# Nanobody edits at a helical site on a Chloroflexota thioredoxin-like protein

A methionine flanked by small alanines marks the middle of this site, on a helix that also carries glutamates and arginines. The target was a thioredoxin-like fold domain-containing protein from a Chloroflexota bacterium, possibly one domain of it, and the binder was a nanobody (VHH). Both the structures and the binding outcomes judged from them were computed rather than measured.

Target sequence: MLLEIYVQDGCFGCERSFELAERAREAFPEMRVEIVDIRSEDGVYRSQVAATPTYILDGEIISLGNPSPSELEAMLAMRAIRETR

Starting nanobody: QVQLVESGGGLVQAGGSLRLSCAASGRISGLGYTGWFRQAQGKEREFVATIDWIDGYAYYTNSVKGRFTISRDDATNTVYLQMNSLKPEDTAIYYCAALMISGYGGGEYPVGPFYWGQGTQVTVSS

Here is the predicted structure of the unmutated complex.
């Protein structure tokens, strides 16, 4: 699984997004978590992102804006179980 | 838009059991996951359990594994949380929550925002 969190300079809430990224890495150590600047050409799905922060899991937008920590954990857990099947 | 209505909360002695219900209504087409979160006084809301509407797979946070069972009734769009061997630490407001799925490309990814119920109080006395 790859979680990408699209951010930008001046983004309200993106400081919290960095915190949420760290919590995701701790809870799911086998998952890749990437912080992607929306202005960077390195972002694979940047053309789908209209606002920041935006959370993309394996190419699918799962959240517009920051979820709560428990909401993010739940979404990642729901998908992780399906990946092992 | 989806409405979630919880019931079944109450006061119970440690070691006892309760069954929570969550009935979903409204635009429930595309609803992929329904589950439970809880929030104890002074703590962050935490995930408890979820069941998907796709294959019926259930996931539990470690602290409730073996004691809680989540199930679903497709005919009534209702999800149940059977809570056994209750401990004082299980005391919290329990919230029903649901997510849509996304994935025209064959994925069944949970998609925010969450839909939330009003919460039901569960109190476990020692």

Nanobody numbering is sequential along the chain. In the starting model, binder Tyr33, Thr50, Leu99 and Pro110 surrounded target Met78, while the binder's framework aromatics lay against target Ser70, Glu71 and Ala74. Acidic residues of the binding loops CDR2 and CDR3 paired with target Arg82. Each mutant was compared with the baseline, the best design up to that point.

## 1. Y57G

Y57G, in CDR2, strengthened the modelled interaction and became the baseline. Binder Tyr57 had rested on target Arg85, whereas glycine only grazed target Ile81. Binder Tyr33 gained packing and a hydrogen bond with target Arg82, although binder Asp55 lost its salt bridge there and Gly112 lost a backbone hydrogen bond to target Ile62. Removing the ring may have let the nanobody settle differently against the helix.

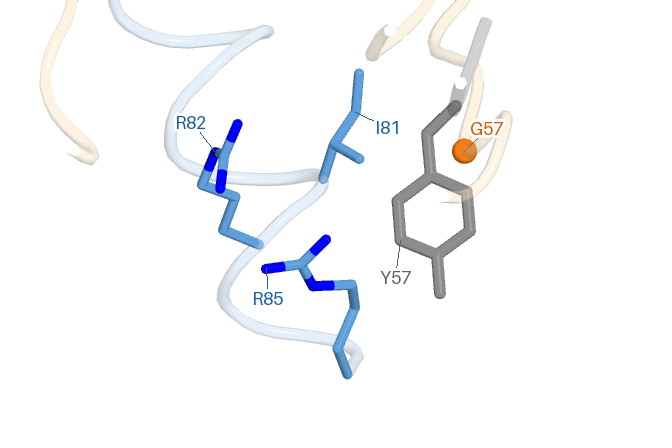
Y57G near target Ile81, Arg82 and Arg85, with the old side chain in gray, the new one in orange and target residues in blue. The close-ups each come from a single predicted structure, whose polar contacts are dashed; the description keeps to bonds found in a majority of the models.

## 2. I54R, G57D and L99Y

The mutant combining I54R, G57D and L99Y ranked worse. Binder Asp57 formed a salt bridge with target Arg85, but binder Arg54 brought positive charge close to target Arg82. Binder Tyr99 still touched target Met78, while Phe114 came away from target Glu71, Ala74 and Met75. Repulsion or crowding could have been responsible, but the edits were not separated.

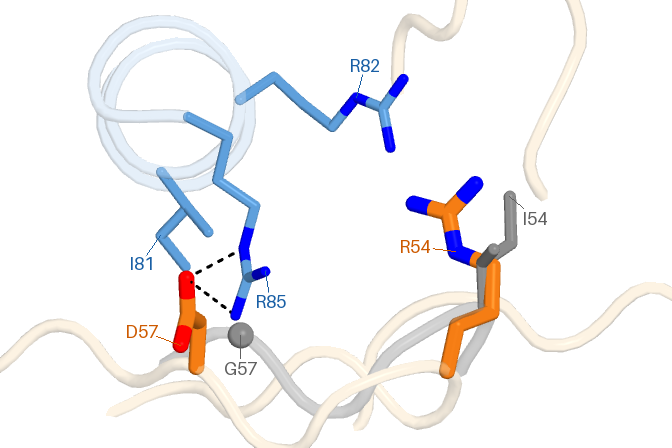
G57D and I54R with target Ile81, Arg82 and Arg85.

## 3. V111L

V111L, in CDR3, was predicted to be harmless but no help, and was not kept. Binder Val111 had no consistent partner, and leucine merely brushed target Ile61, probably burying too little surface to matter.

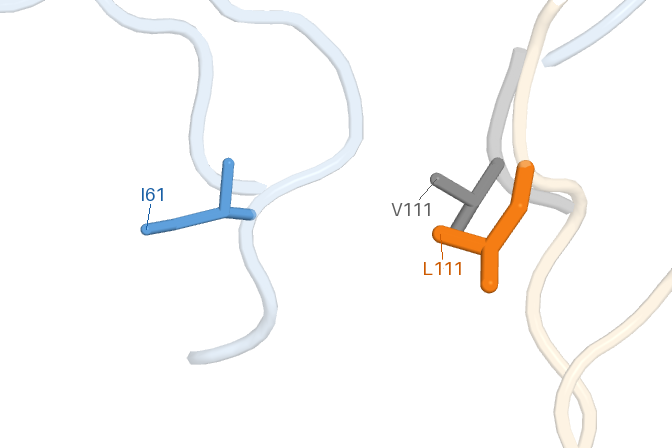
V111L beside target Ile61.

## 4. L99I

With L99I in CDR3, the nanobody was predicted to bind more tightly, and the edit joined the baseline. Both side chains packed against target Met78, and binder Tyr33 and Asp52 actually lost their contacts with target Arg82. The contacts therefore did not explain the gain, though isoleucine's branch near the backbone may have fitted the methionine better.

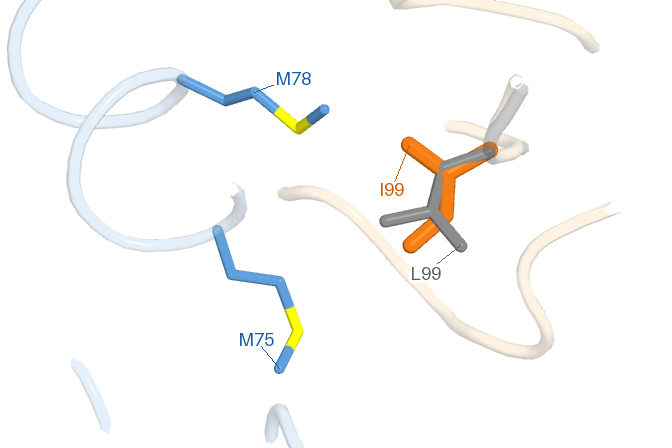
L99I with target Met75 and Met78.

## 5. G107T

G107T left the ranking about the same and was set aside. Neither side chain at this CDR3 position engaged the target reliably. Binder Asp52 lost a salt bridge to target Arg85, and binder Glu108 stopped packing on target Arg82, at no evident cost.

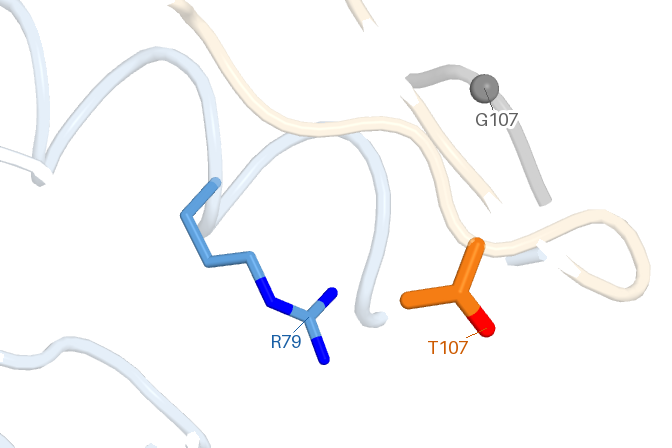
G107T near target Arg79, with the old binder laid onto the new pose.

## 6. G112V

The modelled interaction became much weaker with G112V. Binder Gly112 had no stable target contact in the baseline, while valine pressed against target Ser63, Glu71 and Met75. These added contacts may have represented crowding, or CDR3 may have needed a backbone shape that glycine adopts more easily.

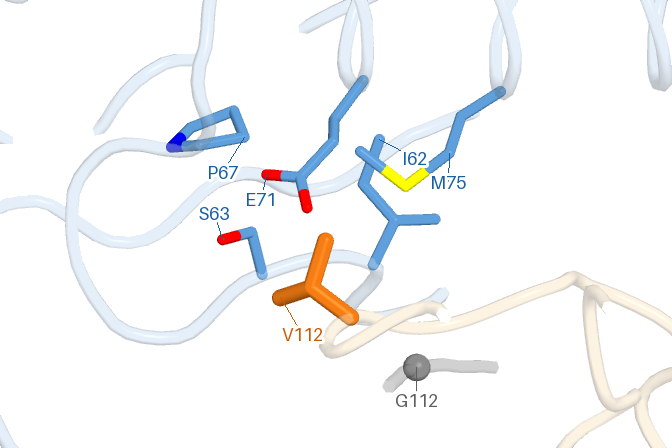
G112V among target Ile62, Ser63, Pro67, Glu71 and Met75.

## 7. P110R, V111L and G112V

Together, P110R, V111L and G112V ranked far worse. Binder Pro110 had lain against target Met75 and Met78, but the mutant could not be placed reliably enough to read new contacts. G112V had been very damaging alone and might have sufficed here, so little could be inferred about the other edits.

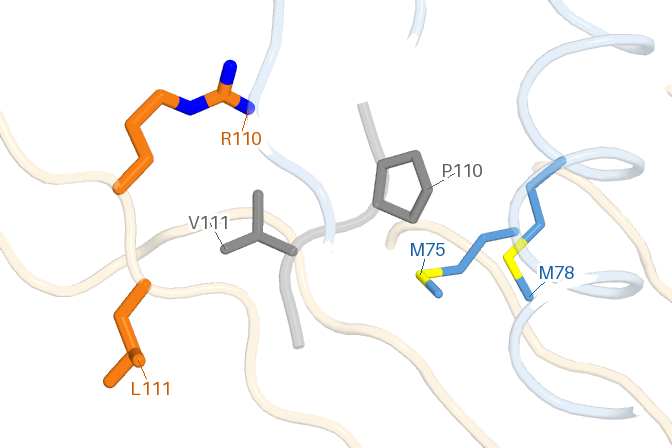
P110R and V111L near target Met75 and Met78, with the mutant laid onto the earlier design's pose.

## 8. F114L

F114L was predicted to be very harmful. Binder Phe114, in CDR3, had spanned target Glu71, Ala74, Met75 and Met78, and with leucine the model found no dependable arrangement of the complex. Hydrophobicity alone seemed insufficient, perhaps because a flat ring covers successive helical turns better than a shorter, branched chain.

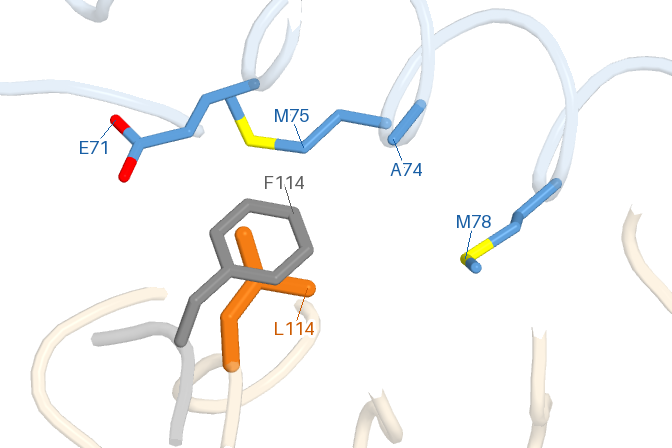
F114L with target Glu71, Ala74, Met75 and Met78.

## 9. F114S

The F114S mutant was expected to bind much more weakly. Serine kept none of the ring's contacts, and binder Thr50 also left target Met78. New hydrogen bonds from binder Tyr33 to target Arg82 and binder Thr61 to target Glu73 did not compensate. Like leucine, serine probably left too much of the helix uncovered.

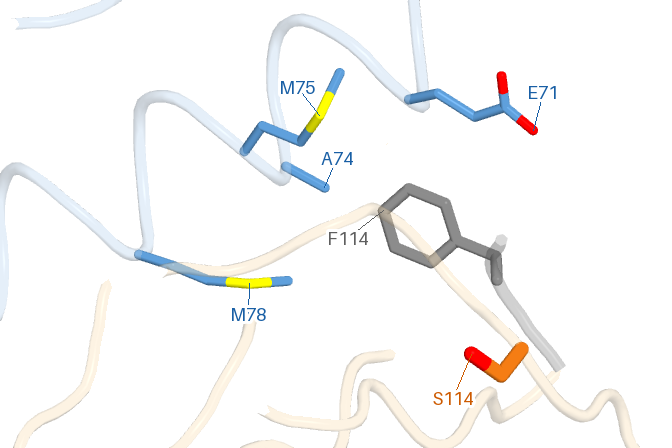
F114S with target Glu71, Ala74, Met75 and Met78.

## 10. E108T

E108T made little difference to the modelled interaction and was not adopted. Binder Glu108, in CDR3, had packed against target Arg82 and formed a salt bridge with it, whereas the short, neutral threonine scarcely reached it. In this baseline the charge pair appeared dispensable.

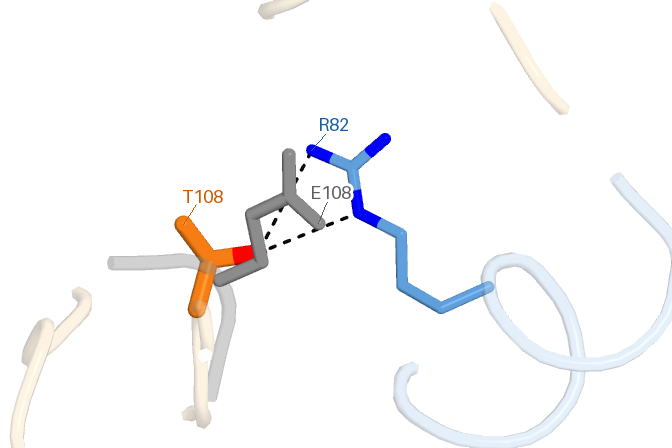
E108T beside target Arg82.

## 11. D55S, Y59F and Y109G

Combining D55S, Y59F and Y109G greatly weakened the modelled interaction. Binder Phe59 preserved the tyrosine's packing on target Phe28, Ala77, Ala80 and Ile81. Binder Ser55, however, gave up the salt bridge to target Arg85, and binder Gly109 lost the tyrosine's contacts with target Asp58, Glu60 and Arg79. Those losses were the likelier causes, although no edit was tested alone.

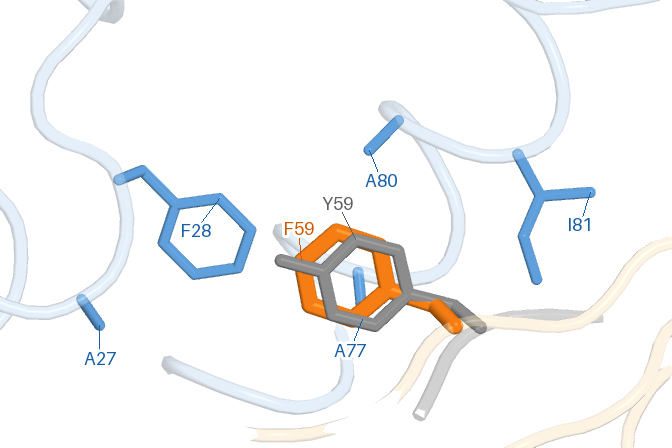
Y59F with target Ala27, Phe28, Ala77, Ala80 and Ile81.

## 12. Y33E

Y33E, in CDR1, ranked far below the baseline. Binder Tyr33 had packed on target Met78, and the glutamate mutant had no trustworthy docked position. Despite the nearby target Arg82, a carboxylate was probably a poor replacement for a ring against nonpolar methionine.

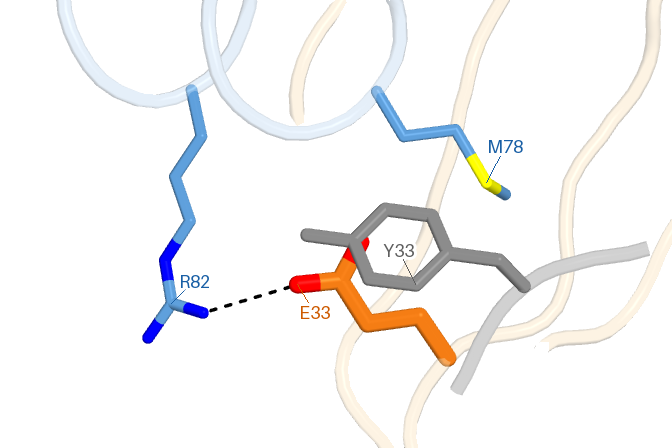
Y33E with target Met78 and Arg82.

## 13. I54S, G103T and P110R

The mutant carrying I54S, G103T and P110R was predicted to bind more tightly and became the baseline. Binder Arg110 exchanged proline's packing on target Met75 and Met78 for a hydrogen bond to the backbone of target Ile62, in a strand beside the helix. Binder Ser54 only skimmed target Arg85, as isoleucine had, and binder Thr103 made no lasting contact.

Elsewhere, binder Phe47 gained packing on target Ser70 and binder Thr61 bonded to target Glu73, while binder Tyr109 lost its hydrogen bond to target Arg79. The arginine's reach to the strand was a plausible source of the gain, but credit belonged to the set.

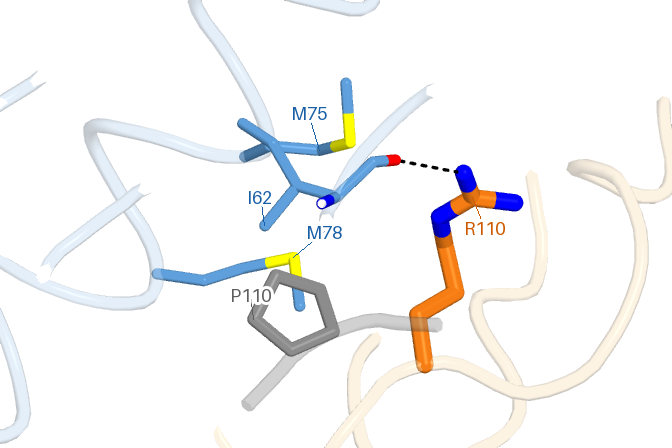
P110R with target Ile62, Met75 and Met78.

## 14. E108T

On the new baseline, E108T ranked worse. Binder Glu108 now held target Arg82 through a backbone hydrogen bond as well as packing and a salt bridge. Threonine lost all of these, and the bond from binder Arg110 to target Ile62 also disappeared. The contrast with mutant 10 suggested that the glutamate's value depended on the surrounding loop.

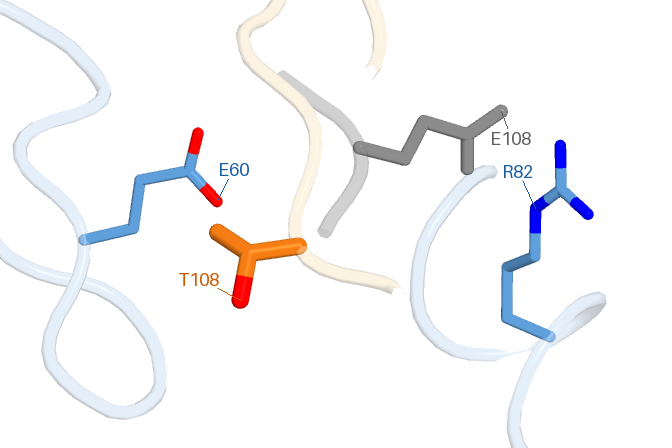
E108T with target Glu60 and Arg82.

## 15. M100S

Predicted binding was far weaker after M100S. Neither methionine nor serine at this CDR3 position contacted the target consistently, yet binder Glu108 lost its packing on target Arg82 and binder Arg110 released target Ile62. Binder Met100 may have supported the loop from within.

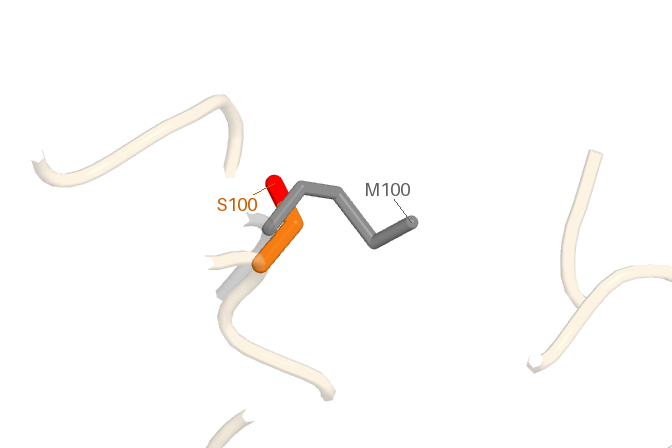
M100S, with no target residue close enough to be drawn.

## 16. E108L

E108L ranked far worse than the baseline. Leucine could not reproduce the glutamate's salt bridge with target Arg82, and the binding geometry became too uncertain to interpret. A nonpolar side chain probably suited this charged edge poorly.

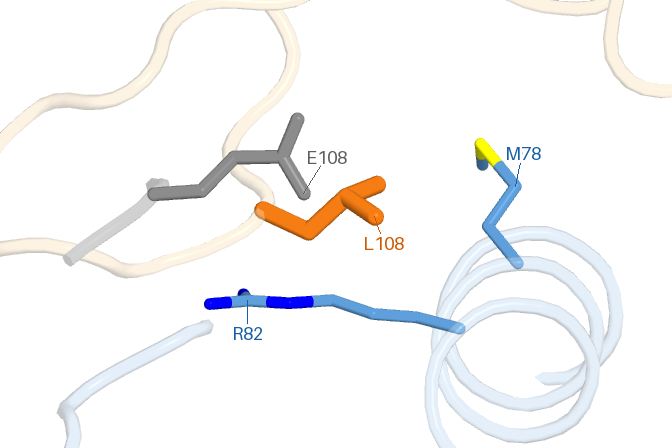
E108L with target Met78 and Arg82.

## 17. S54D

The CDR2 edit S54D was predicted to be strongly harmful. Binder Ser54 had lightly touched target Arg85, but aspartate formed no steady contact, and binder Arg110 lost its bond to target Ile62. The cause was unclear, though another acid between binder Asp52 and Asp55 may have disturbed the loop.

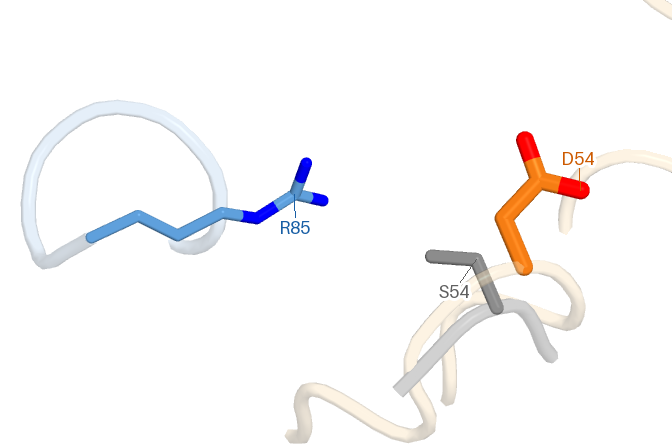
S54D near target Arg85.

## 18. E108G

With E108G, the modelled interaction grew weaker. As with threonine on this baseline, the contacts with target Arg82 vanished along with the bond from binder Arg110 to target Ile62. Binder Val111 moved onto target Met75 and Met78 without recovering the loss, again suggesting that glutamate helped position CDR3.

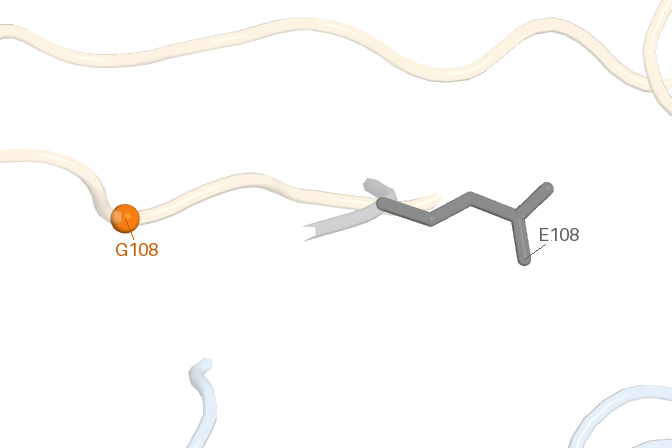
E108G, with the old binder laid onto the new pose and no target residue close enough to be drawn.

## 19. Y59L

The Y59L mutant was predicted to bind far more weakly. Binder Tyr59 had covered target Phe28, Ala77, Ala80 and Ile81, and leucine yielded no convincing model of the complex. Since phenylalanine had retained that packing in mutant 11, the ring probably mattered more than the hydroxyl for covering this patch.

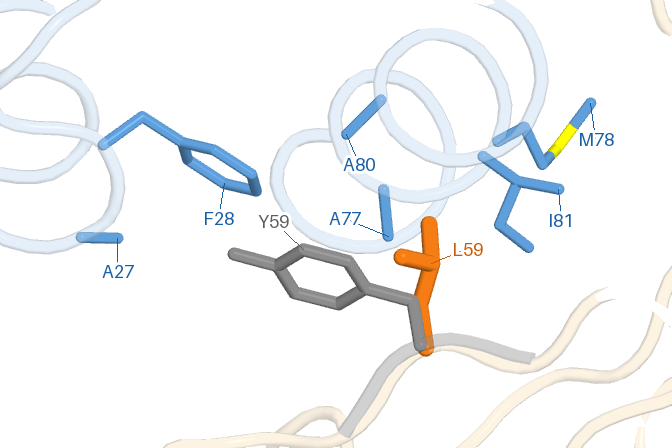
Y59L near target Ala27, Phe28, Ala77, Met78, Ala80 and Ile81, with the mutant laid onto the earlier design's pose.

## The best design and the target's preferences

Mutant 13 was the best design, carrying I54S, Y57G, L99I, G103T and P110R. It ranked far better than the start, and its predicted interface was moderately confident.

Final nanobody: QVQLVESGGGLVQAGGSLRLSCAASGRISGLGYTGWFRQAQGKEREFVATIDWSDGGAYYTNSVKGRFTISRDDATNTVYLQMNSLKPEDTAIYYCAAIMISTYGGGEYRVGPFYWGQGTQVTVSS

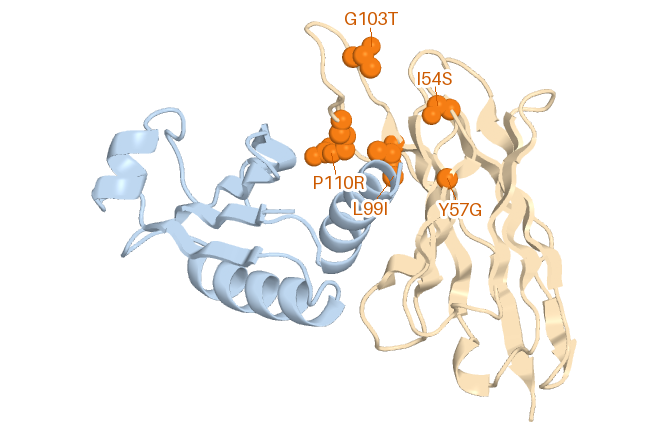
The whole final complex, with the target in pale blue, the binder in pale orange and side chains that differ from the start as orange spheres.

The predictions favored broad nonpolar coverage of the target helix. Binder Tyr33 and Ile99 met target Met78, binder Phe114 covered target Ala74 and Met75, and binder Tyr59 covered the patch between target Phe28 and Ile81. The binder's framework Phe37, Phe47 and Trp116 extended this surface but were never varied.

Around that core, the models favored well-placed polar groups. Binder Glu108 paired with target Arg82, binder Asp52 and Asp55 with target Arg85, and binder Glu44 with target Arg23. Binder Arg110 reached the backbone of target Ile62, although its contribution was not isolated.

The predictions also favored glycine at binder positions 57 and 112 and methionine at 100, apparently for fit or loop shape. They argued against replacing the rings at 33, 59 and 114 with nonaromatic side chains, removing Glu108 from the final loop, or placing a charge at 54, with the evidence there clearer for aspartate than for arginine.